# A nanobody against a DUF2190 family protein

The target was a DUF2190 family protein from Alphaproteobacteria, possibly a single domain of it: MKNFIQEGRYLTVPAPYNVEAGDGLQVGQIFGVAAEAALSGDDVDIDTNGAYELDKAPSQAWGLGALVYWDDTNKYCTTTASGNLLIGAATAVVAGGAGDTLGSVRLNGSARANEAV

The starting nanobody, numbered sequentially like the target: EVQLVESGGGLVQAGGSLRLSCAASGFTGRIRHGTWYRQAPGKEREWVAAILSFDVTHYADSVKGRFTISRDNSKNTVYLQMNSLKPEDTAVYYCNVPSRSLRTISESYWGQGTQVTVSS

The predicted pose of the binder on its target:
């Protein structure tokens, strides 16, 4: 293929804020998980696919297969669609207690508009 | 193996302050989440505070404005600064750090607890 550049699962993007390895980040309508630490403005490699443990909105239970969105204001995953970017689906049930702040997400690897407010 | 040790509890008069520490050993990465729970005699364990990635913090209503959670990853330690203590804050305080592994997602690490007693 003369027009093939690379597989599109992994991308290099300018970090939109300081990140550690394993943090979620959003650049425009692209979401991925940082492969390494980076300061804001530095290039960082991200995985746009795969299953990851990510920060979850507290007091919000997830069902298996629930649609998951990234809230780039609060820097966590949520099942609340309004204003947030659809990033994939939950891979496990998570309880809705105030201390239940991690969830497992399979990333969809797609660019999308944020959901309407 | 990860071990959590709480410290900084004690006896204090109402209106006083204490700072609890939760030191982690055997932890190979940065602490991303730290959580404090407490259990008073004869009561169920209740959630107190959490600190998430990006330093996002959350508090139970009963402690909001009085307690502050923080962490220092250079020391693998989570802190709970407790100000304006009340007799109803008397409890054993536990820290919790969730497992990072998907293979053990239902597991988390707990400390043995530290007693806080607030006299009137």
């Amino acid at each position: 293929m003369k027009n093939f550049i690379q597989e599109g699962r992994y991308l290099t993007v300018p970090a939109p804020y300081n990140v550690e390895a394993g943090d979620g980040l959003q650049v425009g309508q692209i979401f991925g998980v940082a492969a390494e630490a980076a300061l804001s403005g530095d290039d960082v490699d991200i995985d746009t696919n795969g299953a990851y443990e990510l920060d979850k909105a507290p007091s919000q239970a997830w069902g298996l297969g629930a649609l998951v969105y990234w809230d780039d204001t609060n820097k966590y995953c949520t099942t609340t669609a309004s204003g947030n970017l659809l990033i994939g689906a939950a891979t496990a049930v998570v309880a809705g207690g105030a201390g239940d702040t991690l969830g497992s997400v399979r990333l969809n690897g797609s660019a999308r508009a944020n959901e309407a407010v | 193996e990860v071990q959590l040790v709480e410290s900084g509890g004690g006896l204090v008069q109402a209106g006083g302050s204490l700072r609890l520490s939760c030191a982690a050993s055997g932890f190979t990465g940065r602490i991303r989440h730290g959580t404090w729970y407490r259990q008073a005699p004869g009561k169920e364990r209740e959630w107190v505070a959490a600190i998430l990635s990006f330093d996002v913090t959350h508090y139970a209503d009963s402690v909001k404005g009085r307690f502050t959670i923080s962490r220092d990853n250079s020391k693998n330690t989570v802190y709970l600064q407790m100000n304006s203590l009340k007799p109803e804050d008397t409890a054993v305080y536990y820290c919790n750090v969730p497992s990072r592994s998907l293979r053990t997602i239902s597991e988390s690490y707990w400390g043995q607890g530290t007693q806080v007693t607030v006299s009137s």

None of these binders was made or assayed, and every structure and effect on binding is a prediction.

## CDR1 and CDR2 at the target's D23 and D55

The first step combined R32→K, S53→A and F54→S in the binder. R32 had formed a salt bridge with the target's D23 and a hydrogen bond to its A21 backbone. S53 had hydrogen-bonded to the target's D55 through both backbone and side chain, and F54 had rested against its Y17, V19, D23 and K75. Predicted affinity was far lower, and no reliable pose emerged. The mutations removed a guanidinium group, a hydroxyl and an aromatic ring together, so none could be blamed alone.

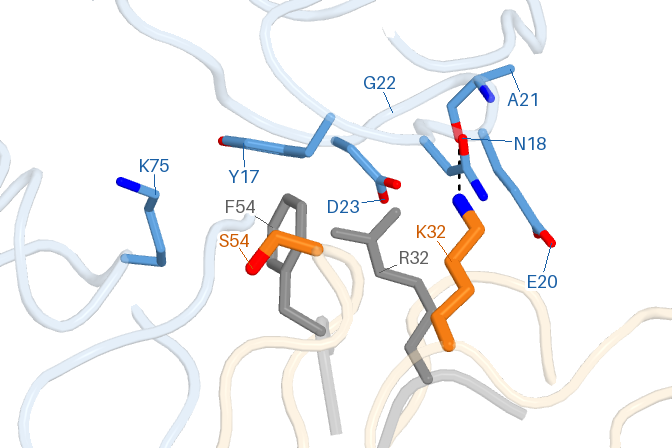
F54→S and R32→K near the target's Y17, A21, D23 and K75, with old side chains in gray, new ones in orange and target residues in blue. The close-ups each come from a single predicted structure, whose polar contacts are dashed; the description keeps to bonds found in a majority of the models.

The next step, again from the starting design, made H33→T, S53→L and P98→G. The binder's H33 had hydrogen-bonded to the target's D55 and T101 and lain against both, as well as its L102. S53 had also engaged D55, while P98 had leaned on the target's L102. The combination was predicted to impair binding severely, leaving the complex without a dependable structure. A greasy leucine beside an aspartate was one possible cause, and a more flexible CDR3 another.

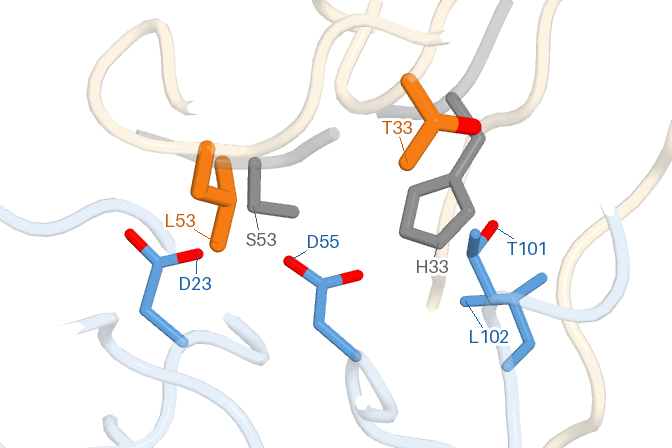
H33→T and S53→L beside the target's D23, D55, T101 and L102.

F54→I, made alone, replaced the binder ring that lay among the target's Y17, V19, D23 and K75. By the model, this variant was much less likely to bind, and it could not be placed with confidence. Isoleucine is hydrophobic too, so the site probably required a particular shape, with a flat ring fitting where a side chain branched near the backbone did not.

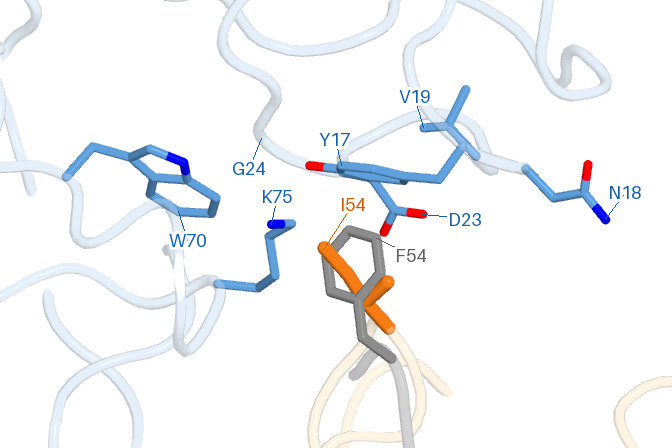
F54→I among the target's Y17, V19, D23, W70 and K75.

S53→Q lengthened the small binder residue that had hydrogen-bonded to the target's D55. This was predicted to be very damaging, and no trustworthy pose remained. Glutamine can also donate hydrogen bonds, but its amide sits farther from the backbone. The likely need was for a short polar group close to D55, which would also fit the earlier losses involving alanine and leucine.

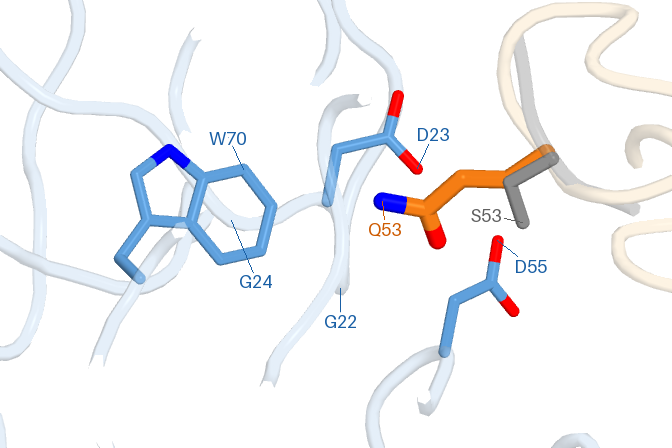
S53→Q near the target's G22, D23, D55 and W70.

## The CDR3 loop

L102→I altered the binder's own L102, a CDR3 residue with no persistent contact with the target. Predicted affinity was essentially unchanged. Isoleucine made no lasting contact either, so the difference in branching presumably had little to act on.

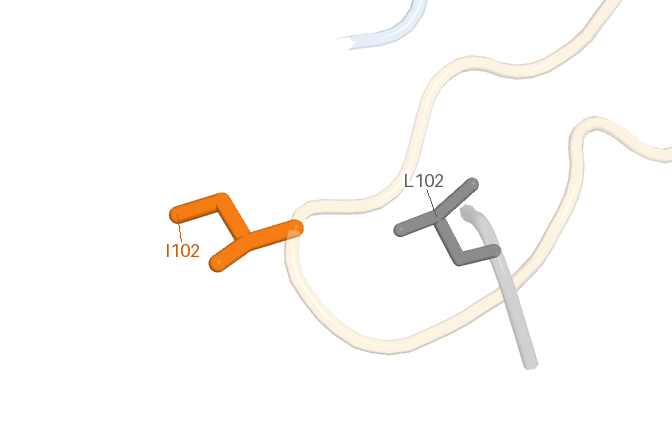
The binder's L102→I, with the old binder overlaid on the new pose and no target residue near enough to draw.

R100→S removed a binder arginine that had only grazed the target's E53. The mutation was predicted to be tolerated, without any gain, and the starting sequence remained the best design so far. Serine did not engage the target consistently, and the binder's H33 stopped packing against D55. Despite their opposite charges, R100 and E53 had apparently contributed little as a pair.

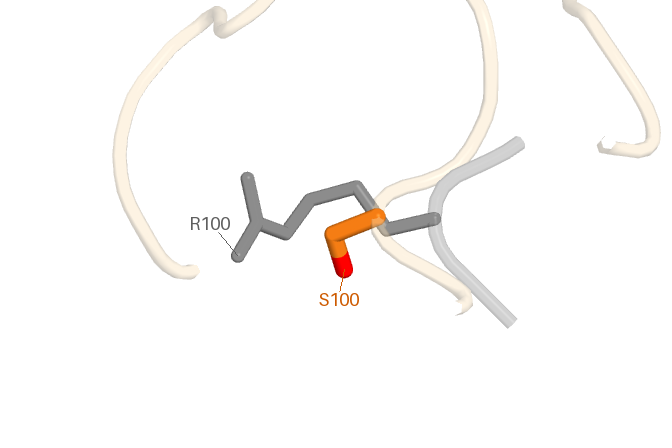
R100→S, with the old binder superimposed on the new pose and no target residue within drawing range.

## The edges near the target's N74 and E53

F54→Y and V56→F came together in CDR2. The binder's F54 had occupied the site between the target's Y17, V19, D23 and K75, whereas V56 had just brushed N74. The pair was expected to hurt binding badly, and the model found no convincing arrangement of the chains. The tyrosine hydroxyl may have lacked room, or the new ring at 56 may have crowded the target; the step did not separate these possibilities.

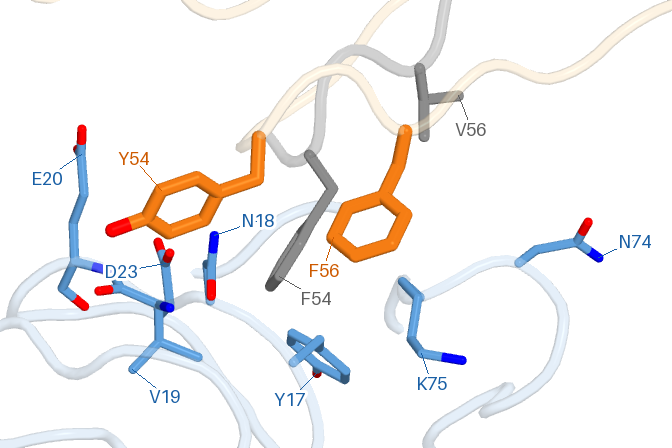
F54→Y and V56→F near the target's Y17, D23, N74 and K75.

V56→T put a hydroxyl in place of one methyl group on the binder residue that skimmed the target's N74. Predicted affinity was higher, and this became the best design so far. T56 still met N74 only lightly. Elsewhere, the binder's R32 gained packing against the target's E20, while H33 lost its hydrogen bond to D55 and its packing on D55 and T101. These contacts did not clearly explain the gain, although a small polar residue plausibly suited the surroundings of an asparagine.

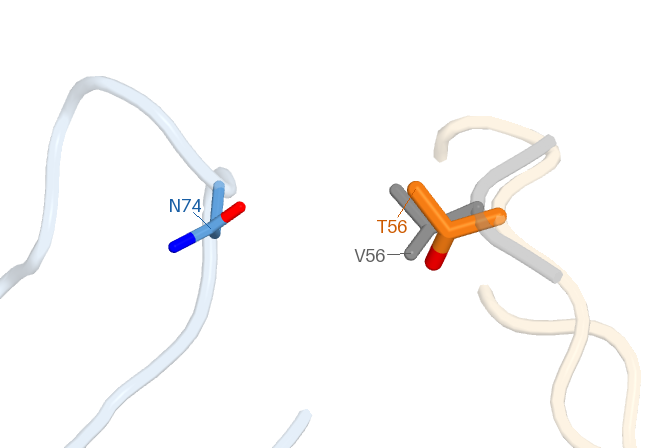
V56→T next to the target's N74.

With T56 carried forward, I105→K placed a positive charge where the binder's isoleucine had marginally touched the target's E53. The model saw no real difference in binding, and the mutation was not kept. Lysine found no stable partner, though the binder's R100 gained a hydrogen bond to the target's G22 backbone. A flexible charged side chain near an acid may simply stay in solvent.

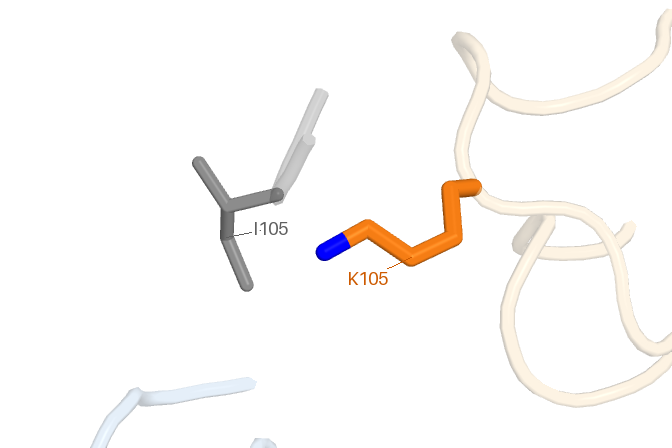
I105→K, with the old binder laid over the new pose and no target residue close enough to show.

F54→L exchanged the binder's ring, by then resting on the target's Y17, D23 and K75, for an aliphatic side chain. It was predicted to impair binding relative to the best design so far, though less drastically than isoleucine had in the starting design. Leucine kept those partners and added the target's W70. The pose shifted, bringing the binder's H33, T56 and H58 against the target's T101, K75 and Y76, respectively. Like phenylalanine, leucine branches one carbon farther out than isoleucine, which may have let it enter the site without matching the ring's fit.

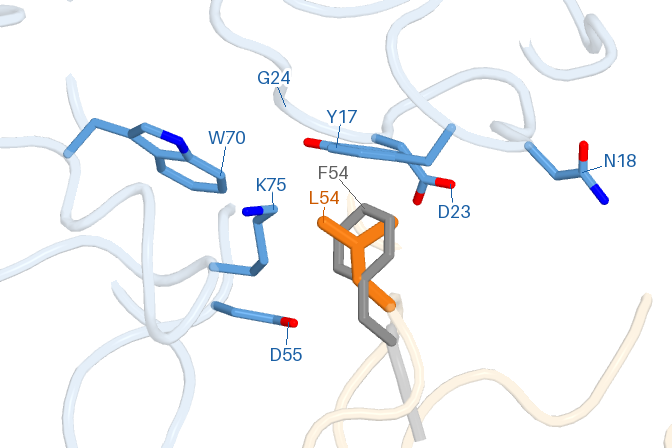
F54→L among the target's Y17, D23, D55, W70 and K75.

## Around the target's T101

H33→Y was paired with S99→D. In the best design so far, the binder's H33 had hydrogen-bonded to the backbone and side chain of the target's T101 and touched its L102, while S99 had no regular partner. Predicted affinity fell steeply, and the pose became uncertain. Tyrosine may have been too large, or the added negative charge may have been unwelcome near the target's E53 and D55.

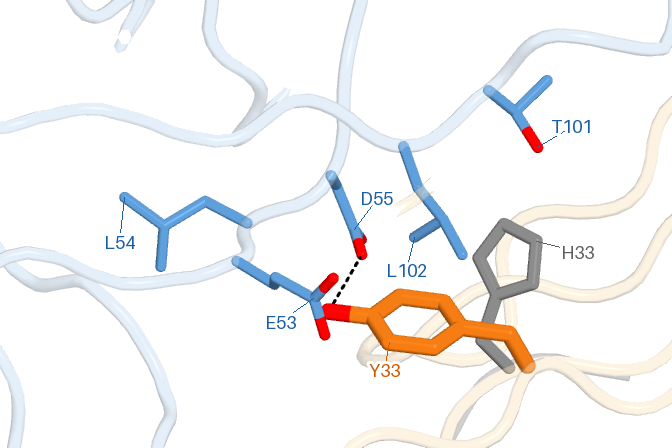
H33→Y near the target's E53, D55, T101 and L102.

H33→S, on its own, shortened the same binder residue at the target's T101 and L102. The predicted effect on binding was neutral, and histidine was retained. Serine had no enduring contact, but hydrogen bonds appeared from the binder's T56 to the target's N74 backbone and from the binder's S106 backbone to E53. These may have compensated; in any case, the histidine's contacts appeared dispensable in this design.

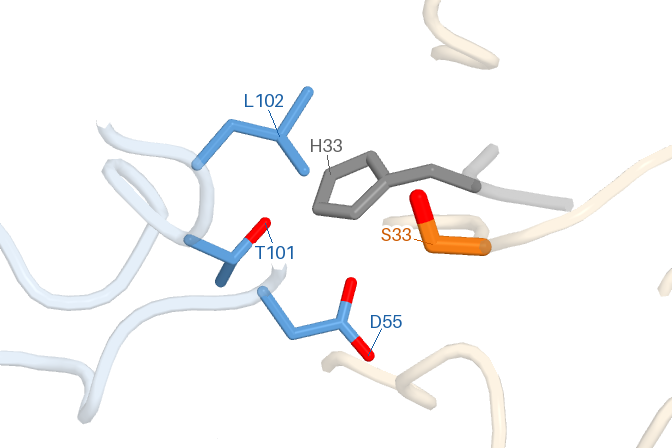
H33→S beside the target's D55, T101 and L102.

H33→F and L102→M followed. The first replaced the binder's hydrogen-bonding partner for the target's T101, and the second changed a CDR3 leucine that had faintly contacted the target's Y52. This design was far less likely to bind, by the model, and yielded no credible pose. Since serine had been tolerated at 33, a bulky ring in a confined polar site was a likelier cause than lost hydrogen bonds, though methionine could not be excluded.

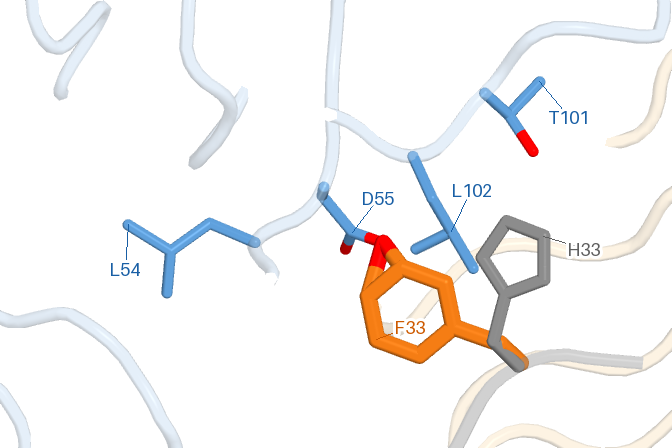
H33→F near the target's L54, D55, T101 and L102.

Another step joined L52→M, F54→V and I105→M. The binder's L52 had lain against the target's D55 and T101, F54 against Y17, D23 and K75, and I105 at the fringe of E53. Together they were predicted to be highly damaging, with no well-defined complex. Valine was the natural suspect because it branches like isoleucine, but neither methionine was tried separately.

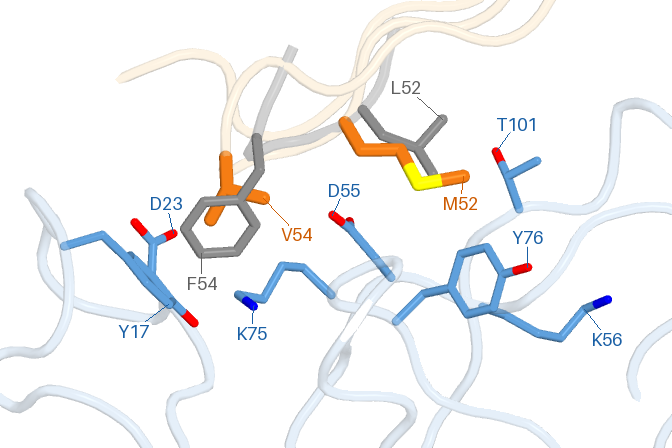
F54→V and L52→M near the target's Y17, D23, D55, K75 and T101.

## CDR3 and the target's L102

P98→E replaced the binder proline that had rested on the target's L102. It was predicted to improve binding and joined T56 in the best design so far. E98 still lay against that leucine, but the pose moved. The binder's R32 gave up its packing on the target's E20 and its salt bridge with D23, forming salt bridges with E53 and D55 and a hydrogen bond to the E53 backbone. The binder's W47 lost contact with the target's G99. The benefit may have come from this rearrangement, as glutamate itself gained no polar partner on the target.

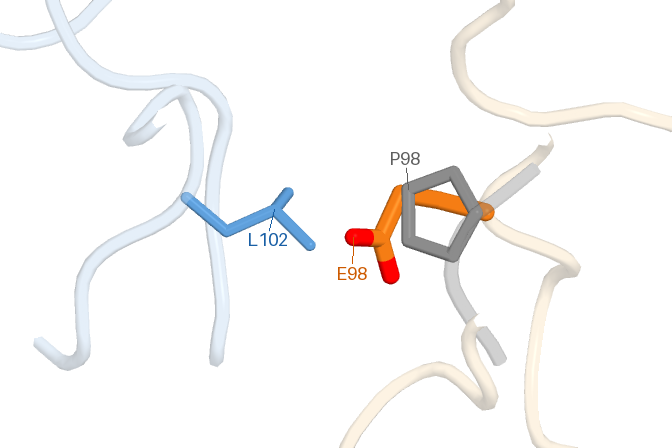
P98→E beside the target's L102, with the old binder overlaid on the new pose.

S99→I, R103→L and T104→S then changed three CDR3 residues of the binder, none of which had been in sustained contact with the target. The set was expected to help, and all three were carried forward. I99 and L103 still made no steady contact, S104 just reached the target's E53, and the binder's I105 ceased to pack on E53. The contacts offered no clear explanation, and no single mutation could be credited.

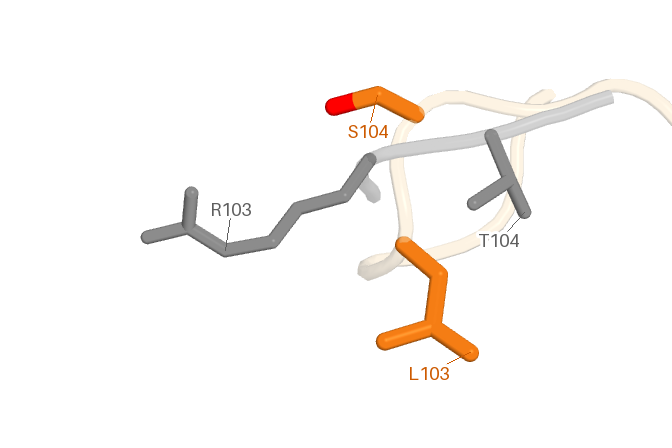
T104→S and R103→L, with no target residue near enough to be drawn.

H58→D and E98→W were made together. The binder's H58 had packed against the target's P58, and E98 against the target's L102. The pair was predicted to be advantageous, and both were kept. D58 touched the proline only slightly, W98 lay on the leucine, and the binder's L52 and T56 gained contact with the target's Y76. A broad indole plausibly covered a hydrophobic side chain better than glutamate had, but either mutation could have produced the gain.

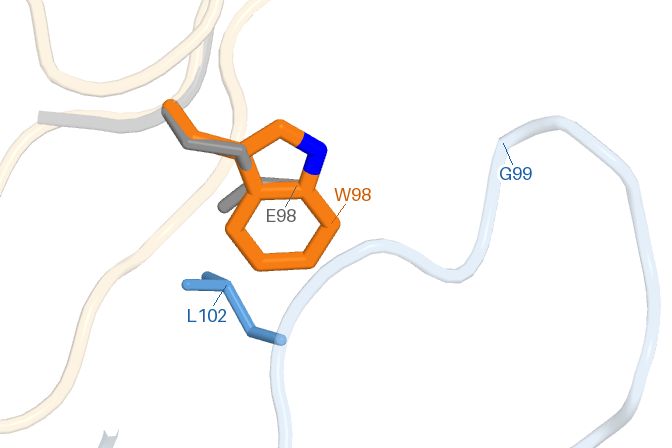
E98→W near the target's G99 and L102.

## What the target asked of a binder

The best design overall carried V56→T, H58→D, E98→W (originally proline), S99→I, R103→L and T104→S. Its interface was modelled with confidence, and its predicted affinity was far higher than at the start.

Its sequence was: EVQLVESGGGLVQAGGSLRLSCAASGFTGRIRHGTWYRQAPGKEREWVAAILSFDTTDYADSVKGRFTISRDNSKNTVYLQMNSLKPEDTAVYYCNVWIRSLLSISESYWGQGTQVTVSS

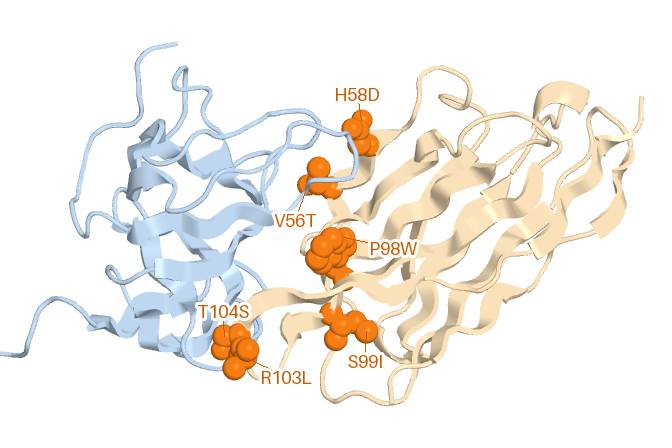
The whole final complex, with the target in pale blue, the binder in pale orange and side chains that differ from the start as orange spheres.

The predictions favored a CDR2 with phenylalanine at 54, against the target's Y17, D23 and K75, and serine at 53, hydrogen-bonded to D55. Every design that altered either position fared worse. They also favored a small polar threonine at 56, which ended up hydrogen-bonded to the target's N74 backbone and, like the binder's L52, packed on Y76.

In the best modelled complex, the binder's R30 paired with the target's E20 and R32 with E53 and D55, though neither arginine was varied alone. Position 33, facing D55 and T101, accepted histidine or serine. Position 98 covered the target's L102, with tryptophan in the best design, and the framework's W47 rested on the target's A98. The binder's R100 and S106 added hydrogen bonds to the target's A21 backbone and E53, respectively.

The predictions argued against aliphatic replacements at 54 and a longer side chain at 53 and, less certainly, against large rings at 33 or 56. A lysine placed near the target's E53 brought no predicted benefit, so a nearby opposite charge was not enough by itself.